# Mutating a minibinder against a Nostoc calcium-binding protein

The target was a calcium-binding protein from Nostoc: MCQLRKSCQLNYKFIEQLYISGTADDDNIVGSNGNDTLSGGYGGNDILTGGNGNDTFAFDDYNEGIARVDDFNATNELIQVSAIGFGGGLSSGTLKATQFTLGTSAITSKERFIYNSATGGLFFDLDGSASGFTQVQFAQLSTGLSLTNNNFVVG

The starting minibinder was: QFNINIPAGPPLRVIFKTKDKDLPVFIKKNSDGSYTLRREGSSKDYVFDTFEELREKINELLNQ

A model of the two together, with the target as the first chain:
Amino acid sequence: MCQLRKSCQLNYKFIEQLYISGTADDDNIVGSNGNDTLSGGYGGNDILTGGNGNDTFAFDDYNEGIARVDDFNATNELIQVSAIGFGGGLSSGTLKATQFTLGTSAITSKERFIYNSATGGLFFDLDGSASGFTQVQFAQLSTGLSLTNNNFVVG
Amino acid sequence: QFNINIPAGPPLRVIFKTKDKDLPVFIKKNSDGSYTLRREGSSKDYVFDTFEELREKINELLNQ
Repeated sequence: MCQLRKSCQLNYKFIEQLYISGTADDDNIVGSNGNDTLSGGYGGNDILTGGNGNDTFAFDDYNEGIARVDDFNATNELIQVSAIGFGGGLSSGTLKATQFTLGTSAITSKERFIYNSATGGLFFDLDGSASGFTQVQFAQLSTGLSLTNNNFVVG
Repeated sequence: QFNINIPAGPPLRVIFKTKDKDLPVFIKKNSDGSYTLRREGSSKDYVFDTFEELREKINELLNQ
């Protein structure tokens, strides 16, 4: 075991980011002080805590339970969603403003993501205000966040 | 240095990213409190009694 001598400290690599993914079970994932990407993986009700830094919380689809994100910061942090896994006509890049709304449900047929600031719930709706799909909660954030479409990146 | 919470149970997939390289690994906390580390794509497991020993191994691998 290397003692904390000056030469050993000079050999430490700076870790700029972590990508941390759970597996199939319920996971409790805490990021580092860097800019991390956290995913609960497939399945389970996961708890994700980004820690310091500008973190990204990644979701492969909406049918894998509800991930709780304990410390989302709407100023600088991102929610990444898979275009293939979510469907609904998502295009790579920043989520279109027409595809996001605040409130309890979609108001137009174009909205796909709904954030309920009173409860903290984050929902996906495949067809927006149309009646063919019942919106599904895939994440639980804090209440009262100033979330916008710019907090979402489609990958 | 890094500090991550590794819960007992199934392994987590972790990618340590530096300016020079990425190091993808699986890390598991065993029921006896030890840690198992495996590089992605490898069949070799490393087992450590403490998180500090795990941290030192990660740093060693990042410097290779």

All structures and binding effects described here were computed, and none was measured.

## P7V/F16A

The first mutant replaced the binder's loop residue Pro7 with valine and its first-strand Phe16 with alanine. Neither had assignable contacts, because the starting design, the initial parent sequence, had no reliable placement on the target. Predicted target engagement was reduced. The mutant also lacked a dependable pose, leaving the decline unexplained, and was dropped.

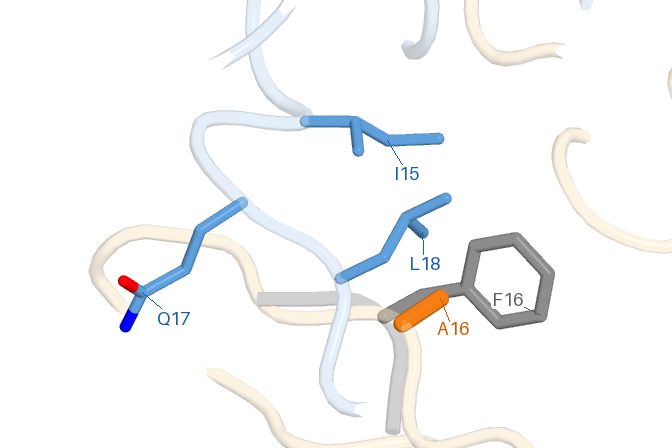
F16A near target Ile15, Gln17 and Leu18, with the old side chain gray, the new one orange and target residues blue. Only one of the repeated predictions is pictured each time, with dashes for its possible hydrogen bonds; the text counts only contacts that most of the models share.

## N5V/K19Y

Two polar loop residues of the binder, Asn5 and Lys19, neither with a defined partner, became valine and tyrosine. Computed binding was essentially unaltered. The added hydrophobic surface produced no settled interface, and the parent sequence stayed.

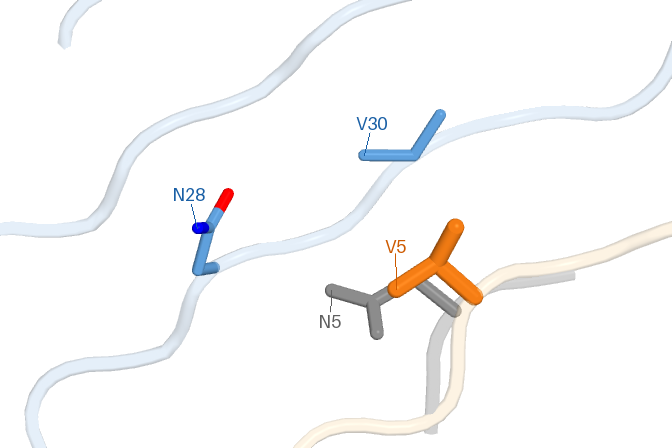
N5V beside target Asn28 and Val30.

## R13N/K17G

In the binder's first strand, Arg13 became asparagine and Lys17 became glycine, their original contacts unknown. Affinity was estimated to be lower than that of the parent sequence, which was retained. No trustworthy pose emerged, but both replacements favor strands less and may have loosened this one.

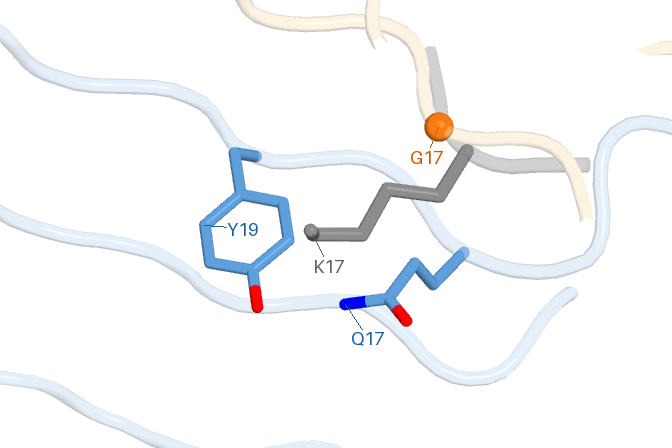
K17G with target Gln17 and Tyr19.

## F16V/K19Q/E53D

This mutant changed the binder's strand residue Phe16 to valine, loop residue Lys19 to glutamine and helix residue Glu53 to aspartate. None had an established contact. Together, the mutations were predicted to be neutral for binding. Placement remained uncertain, and they were not kept.

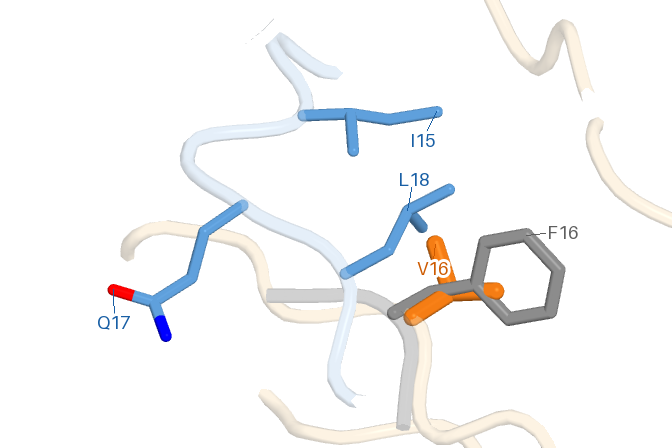
F16V near target Ile15, Gln17 and Leu18.

## P10G/N59E/N63L

With the parent's contacts still undefined, loop residue Pro10 became glycine, while Asn59 and Asn63 in the binder's helix became glutamate and leucine. Modelled recognition of the target roughly equalled that of the parent sequence. No clear binding mode appeared, and the mutant was set aside.

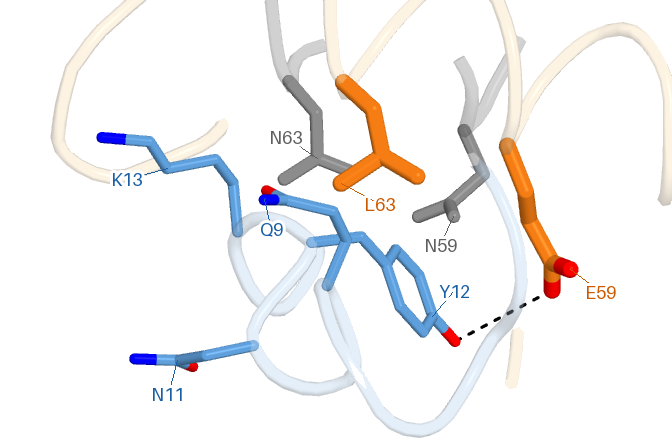
N59E and N63L with target Gln9, Asn11, Tyr12 and Lys13.

## N3D

Asn3, in the binder's N-terminal loop and without a known partner, became aspartate, which has a similar shape but a negative charge. Predicted target engagement improved greatly, and this mutant became the parent sequence.

The binder now adopted a defined pose, with Asp3 just grazing target Ser32 and Asn33. A carboxylate may suit the hydrogen-bond donors of that polar loop, although such slight contact did not fully explain so large a gain.

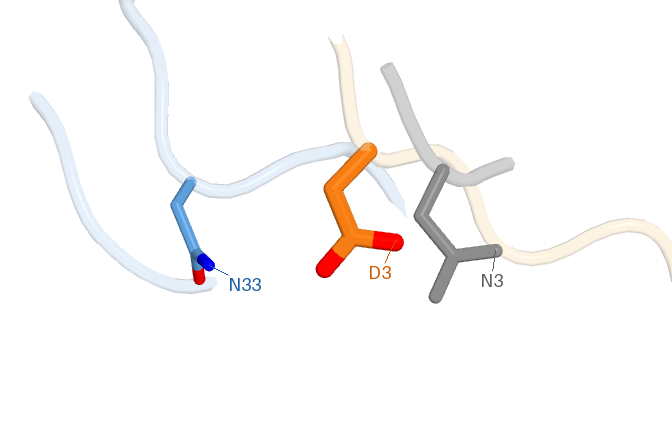
N3D beside target Asn33.

## F2V

The binder's loop residue Phe2, which rested against target Ile15, was reduced to valine. Computed binding was weaker, so phenylalanine stayed.

Val2 hardly reached Ile15. Binder Asp3 gained hydrogen bonds to target Asn33, but helix residues Asn59, Leu62 and Asn63 lost their respective contacts with target Tyr12, Lys13 and Asn11. The large ring probably helped seat the binder so that its helix could also engage.

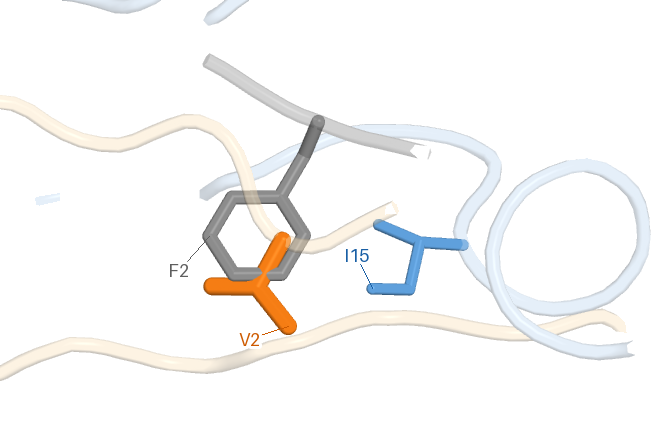
F2V next to target Ile15.

## D3S/F16W

Binder Asp3, which brushed target Ser32 and Asn33, became serine, and Phe16, which lay against target Ile15 and Leu18, became tryptophan. Affinity was estimated to be far lower than that of the parent sequence, and the pair was discarded.

The defined pose disappeared. Losing the charge, crowding the hydrophobic patch with a larger ring, or both could have been responsible.

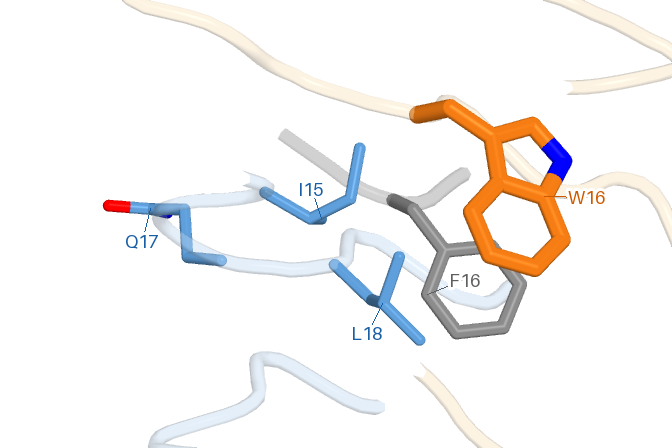
F16W with target Ile15, Gln17 and Leu18.

## N59I

Asn59, in the binder's helix and in contact with target Tyr12, became isoleucine. The mutation was predicted to be detrimental to binding and was not kept.

Ile59 still met Tyr12, but binder Pro10, Phe26 and Leu62 lost contact with target Ala24, Thr23 and Lys13, respectively. These scattered losses suggested that the branched, nonpolar side chain shifted how the whole binder sat.

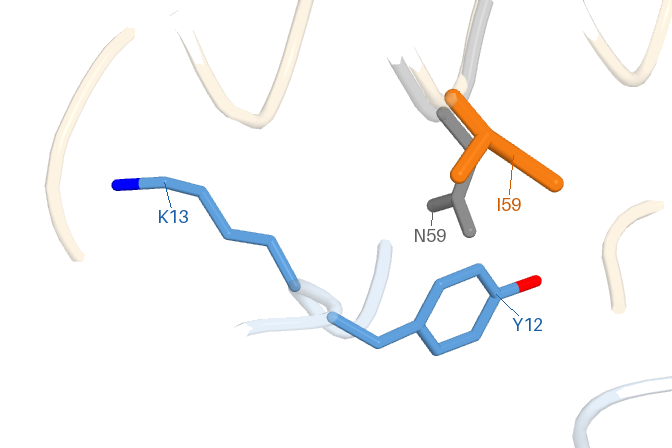
N59I beside target Tyr12 and Lys13.

## L12Y

Leu12, on the binder's first strand, nestled against target Ile20 and Ile29 and was changed to tyrosine. Modelled recognition was far poorer than with the parent sequence, so leucine remained.

The mutant could no longer be placed reliably. A patch formed by two isoleucines probably offered neither room for the longer, rigid ring nor a partner for its hydroxyl.

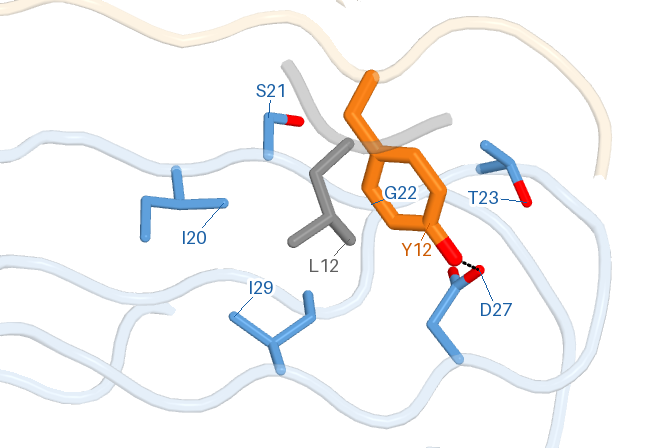
L12Y among target Ile20, Ser21, Gly22, Thr23, Asp27 and Ile29.

## P11I

The binder's loop residue Pro11, whose backbone formed a hydrogen bond with target Thr23, became isoleucine. Predicted engagement was reduced, and the parent sequence stood.

The hydrogen bond survived, but neighboring Pro10 lost its contact with target Ala24. Proline restricts backbone motion, so Pro11 may have held the loop in a shape that fitted the target.

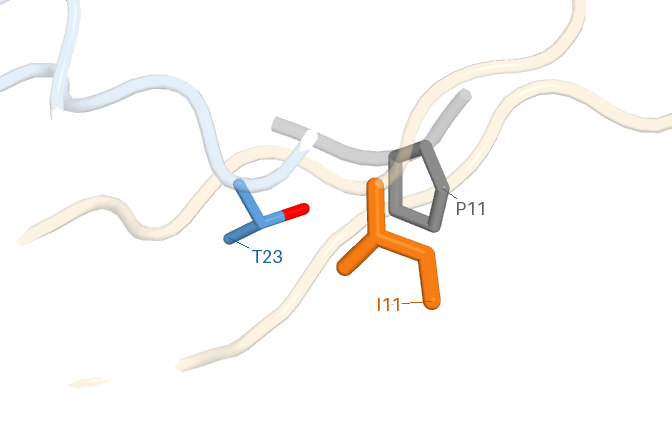
P11I with target Thr23.

## I4L

Ile4, in the binder's N-terminal loop, touched target Ile20 and was exchanged for its isomer leucine. Computed binding was tighter, and I4L joined N3D in the parent sequence.

Leu4 lay against target Leu18, Gly31 and Ser32. Moving the branch point one carbon from the backbone changes shape while preserving size, so a better fit to this surface was the likely reason.

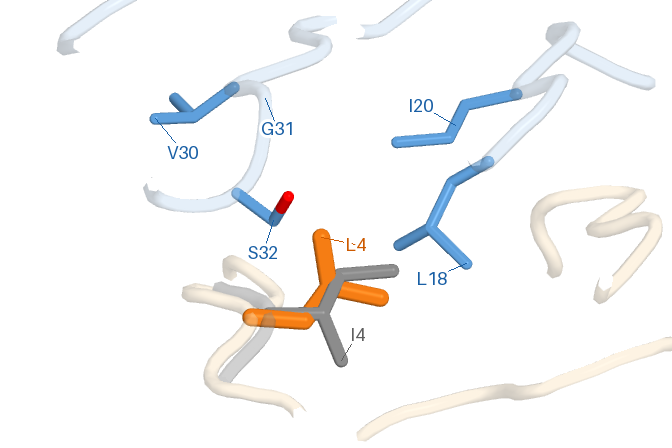
I4L among target Leu18, Ile20, Val30, Gly31 and Ser32.

## N5K/P10S/N59Q

Binder loop residues Asn5 and Pro10, which contacted target Val30 and Ala24, became lysine and serine. Helix residue Asn59, which touched target Tyr12 and by now also hydrogen-bonded to the backbone of target Lys13, became glutamine. Affinity was estimated to be higher than that of the parent sequence, and all three were carried forward.

Each new residue kept its predecessor's contacts. Elsewhere, binder Asp3 settled against target Ser32 and Asn33 and gained a hydrogen bond to the Asn33 backbone, while binder Leu12 lost contact with target Ile20. Closer seating of Asp3 may have helped, but no single mutation could be credited.

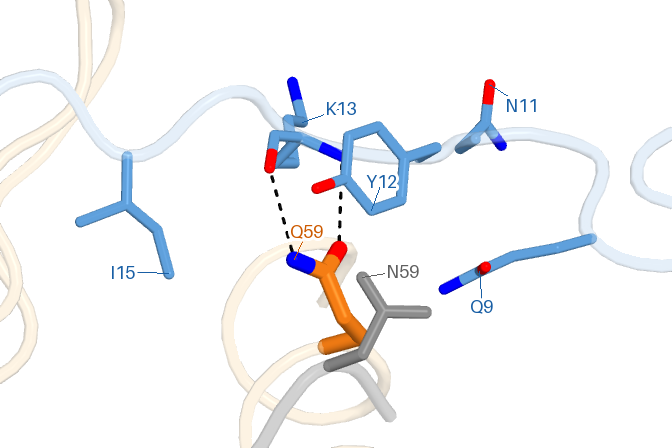
N59Q with target Gln9, Asn11, Tyr12, Lys13 and Ile15.

## P7F/D45E

In the binder's loops, Pro7, which only skimmed target Asn28, became phenylalanine, and Asp45, which had no persistent target contact, became glutamate. The pair was predicted to be beneficial for binding and entered the parent sequence.

Phe7 spread across target Asn28 and Val30, while Glu45 found no lasting partner. Contacts of binder Leu4 with target Ile20 and binder Asn63 with target Asn11 were lost. The new aromatic packing was the likelier source of the gain, although P7F was not tested alone.

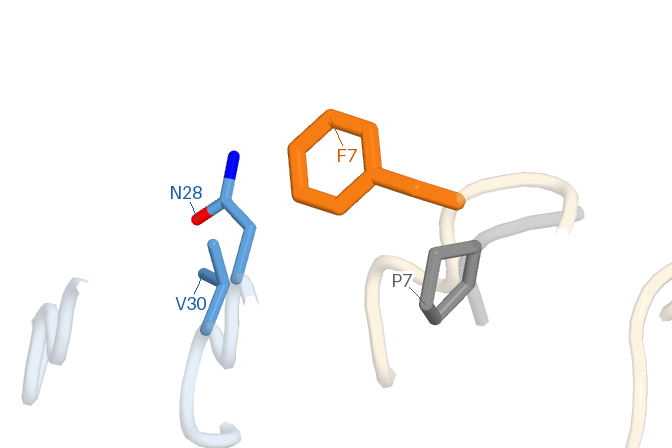
P7F beside target Asn28 and Val30.

## A8P/V14I/L37I

Binder Val14, on the first strand against target Ile20, became isoleucine. Loop residue Ala8 became proline and third-strand Leu37 became isoleucine, neither having touched the target consistently. Modelled recognition was far poorer than with the parent sequence, and the set was rejected.

No dependable pose remained. The extra carbon at position 14 may have crowded the interface, but a constrained loop or a disturbed binder core was also plausible.

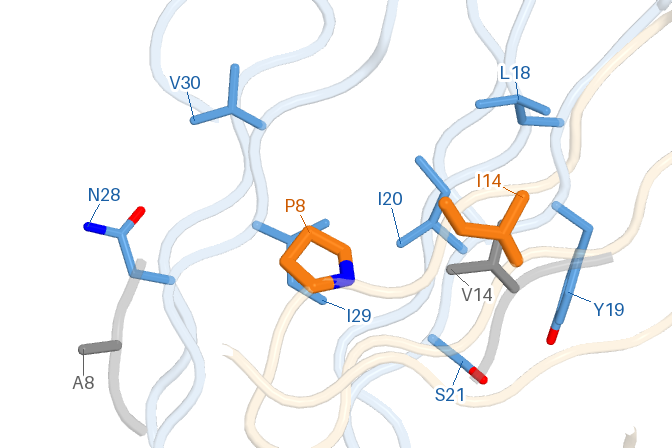
A8P and V14I, overlaid on the earlier design's pose, with target Leu18 to Ser21 and Asn28 to Val30.

## I15Q

The binder's own Ile15, on its first strand, paired with target Tyr19 through backbone hydrogen bonding and also leaned against it. It was changed to glutamine. Predicted engagement fell sharply, and isoleucine was retained.

The mutant lost its defined placement. Glutamine has the same backbone groups, so the side chain evidently mattered: isoleucine probably both favored the strand conformation and offered a nonpolar surface to the tyrosine ring.

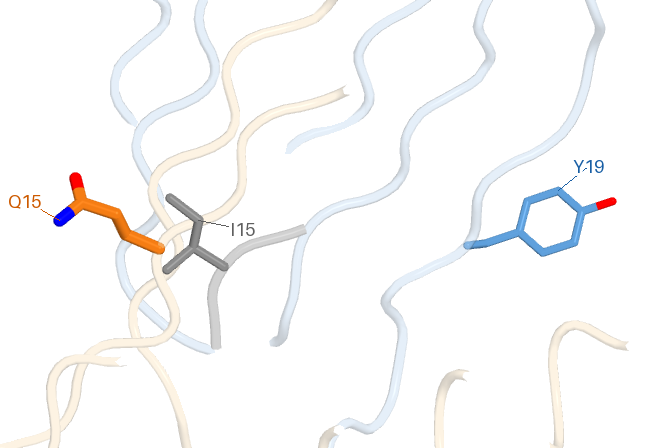
I15Q next to target Tyr19.

## I58V

Ile58, a binder helix residue with no regular target contact, was shortened to valine. Computed binding was about the same, and the parent sequence was unchanged. Val58 likewise made no stable contact, which probably explained why losing one carbon mattered little.

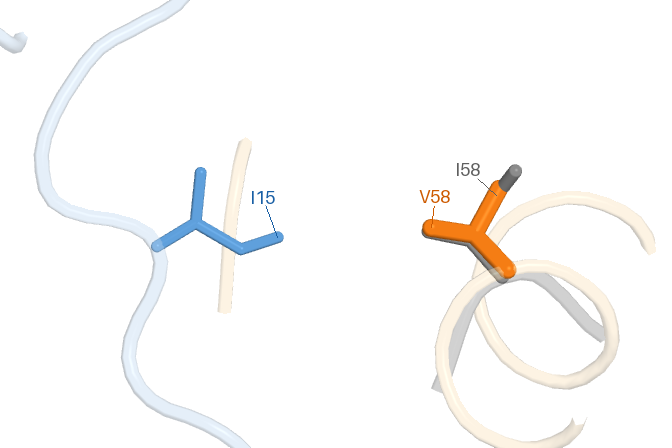
I58V with target Ile15.

## F16R

Binder Phe16, which covered target Ile15 and Leu18 from the first strand, became arginine. Affinity was estimated to be far lower than that of the parent sequence, so phenylalanine stayed.

The pose became unreliable, probably because a charged group suited this hydrophobic patch poorly. Mutants carrying alanine or tryptophan here had also declined, while one carrying valine was neutral before any pose was established. Only arginine was tested alone.

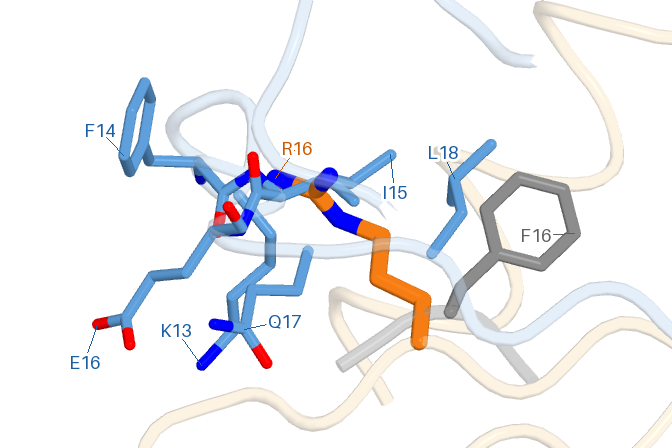
F16R, superimposed on the earlier design's pose, with target Lys13 through Leu18.

## S31D

Ser31, in a binder loop without sustained target contact, became aspartate. The mutation was predicted to be neutral for binding and was not adopted. Asp31 also stayed clear of the target, so its charge presumably had little to act on.

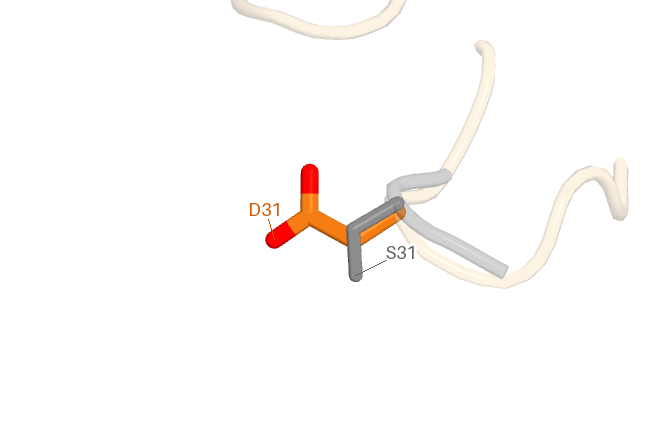
S31D, with no target residue near enough to be shown.

## The resulting design

The best design carried N3D/I4L/N5K/P7F/P10S/D45E/N59Q. It had a confidently modelled interface and was predicted to bind far better than the starting minibinder.

Its sequence was: QFDLKIFAGSPLRVIFKTKDKDLPVFIKKNSDGSYTLRREGSSKEYVFDTFEELREKIQELLNQ

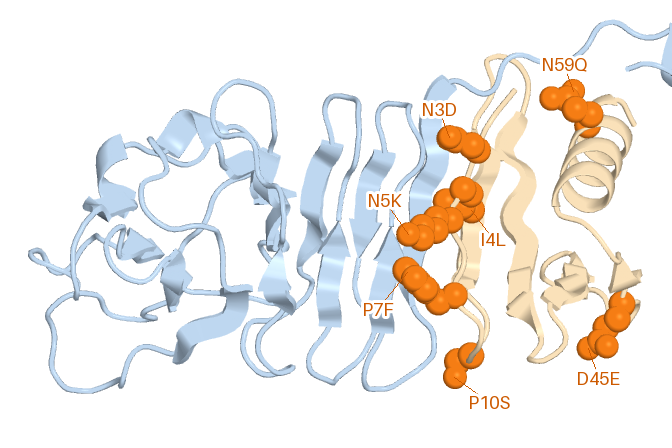
The whole final complex, with the target pale blue, the binder pale orange and side chains that differ from the start as orange spheres.

## What the predictions favored

The models favored a binder strand paired along a target strand. Binder Arg13, Ile15 and Lys17 made backbone hydrogen bonds with target Ser21, Tyr19 and the Glu16–Gln17 pair, respectively. Closely fitting hydrophobic side chains accompanied them: binder Leu12 on target Ile20 and Ile29, Val14 on target Ile20, Ile15 on target Tyr19, and Phe16 on target Ile15 and Leu18. Just before the strand, proline was preferred to isoleucine at position 11, and just after it, binder Asp20 formed a salt bridge with target Lys13.

In the binder's N-terminal loop, the predictions favored a large ring at position 2 against target Ile15, aspartate at 3 hydrogen-bonding to target Asn33, and leucine at 4 against target Leu18 and Gly31. Phenylalanine at 7, over target Asn28 and Val30, probably helped as well. In the helix, an amide side chain at 59 suited target Tyr12 and the Lys13 backbone, with binder Leu62 and Asn63 also resting on that lysine.

The changes to avoid, by these predictions, were a bulky polar ring at binder position 12, polar or charged replacements at 15 and 16, a small side chain at 2, and a branched hydrophobic one at 59. Modest mutations at positions 31 and 58, which made no lasting contact with the target, left computed binding about where it was.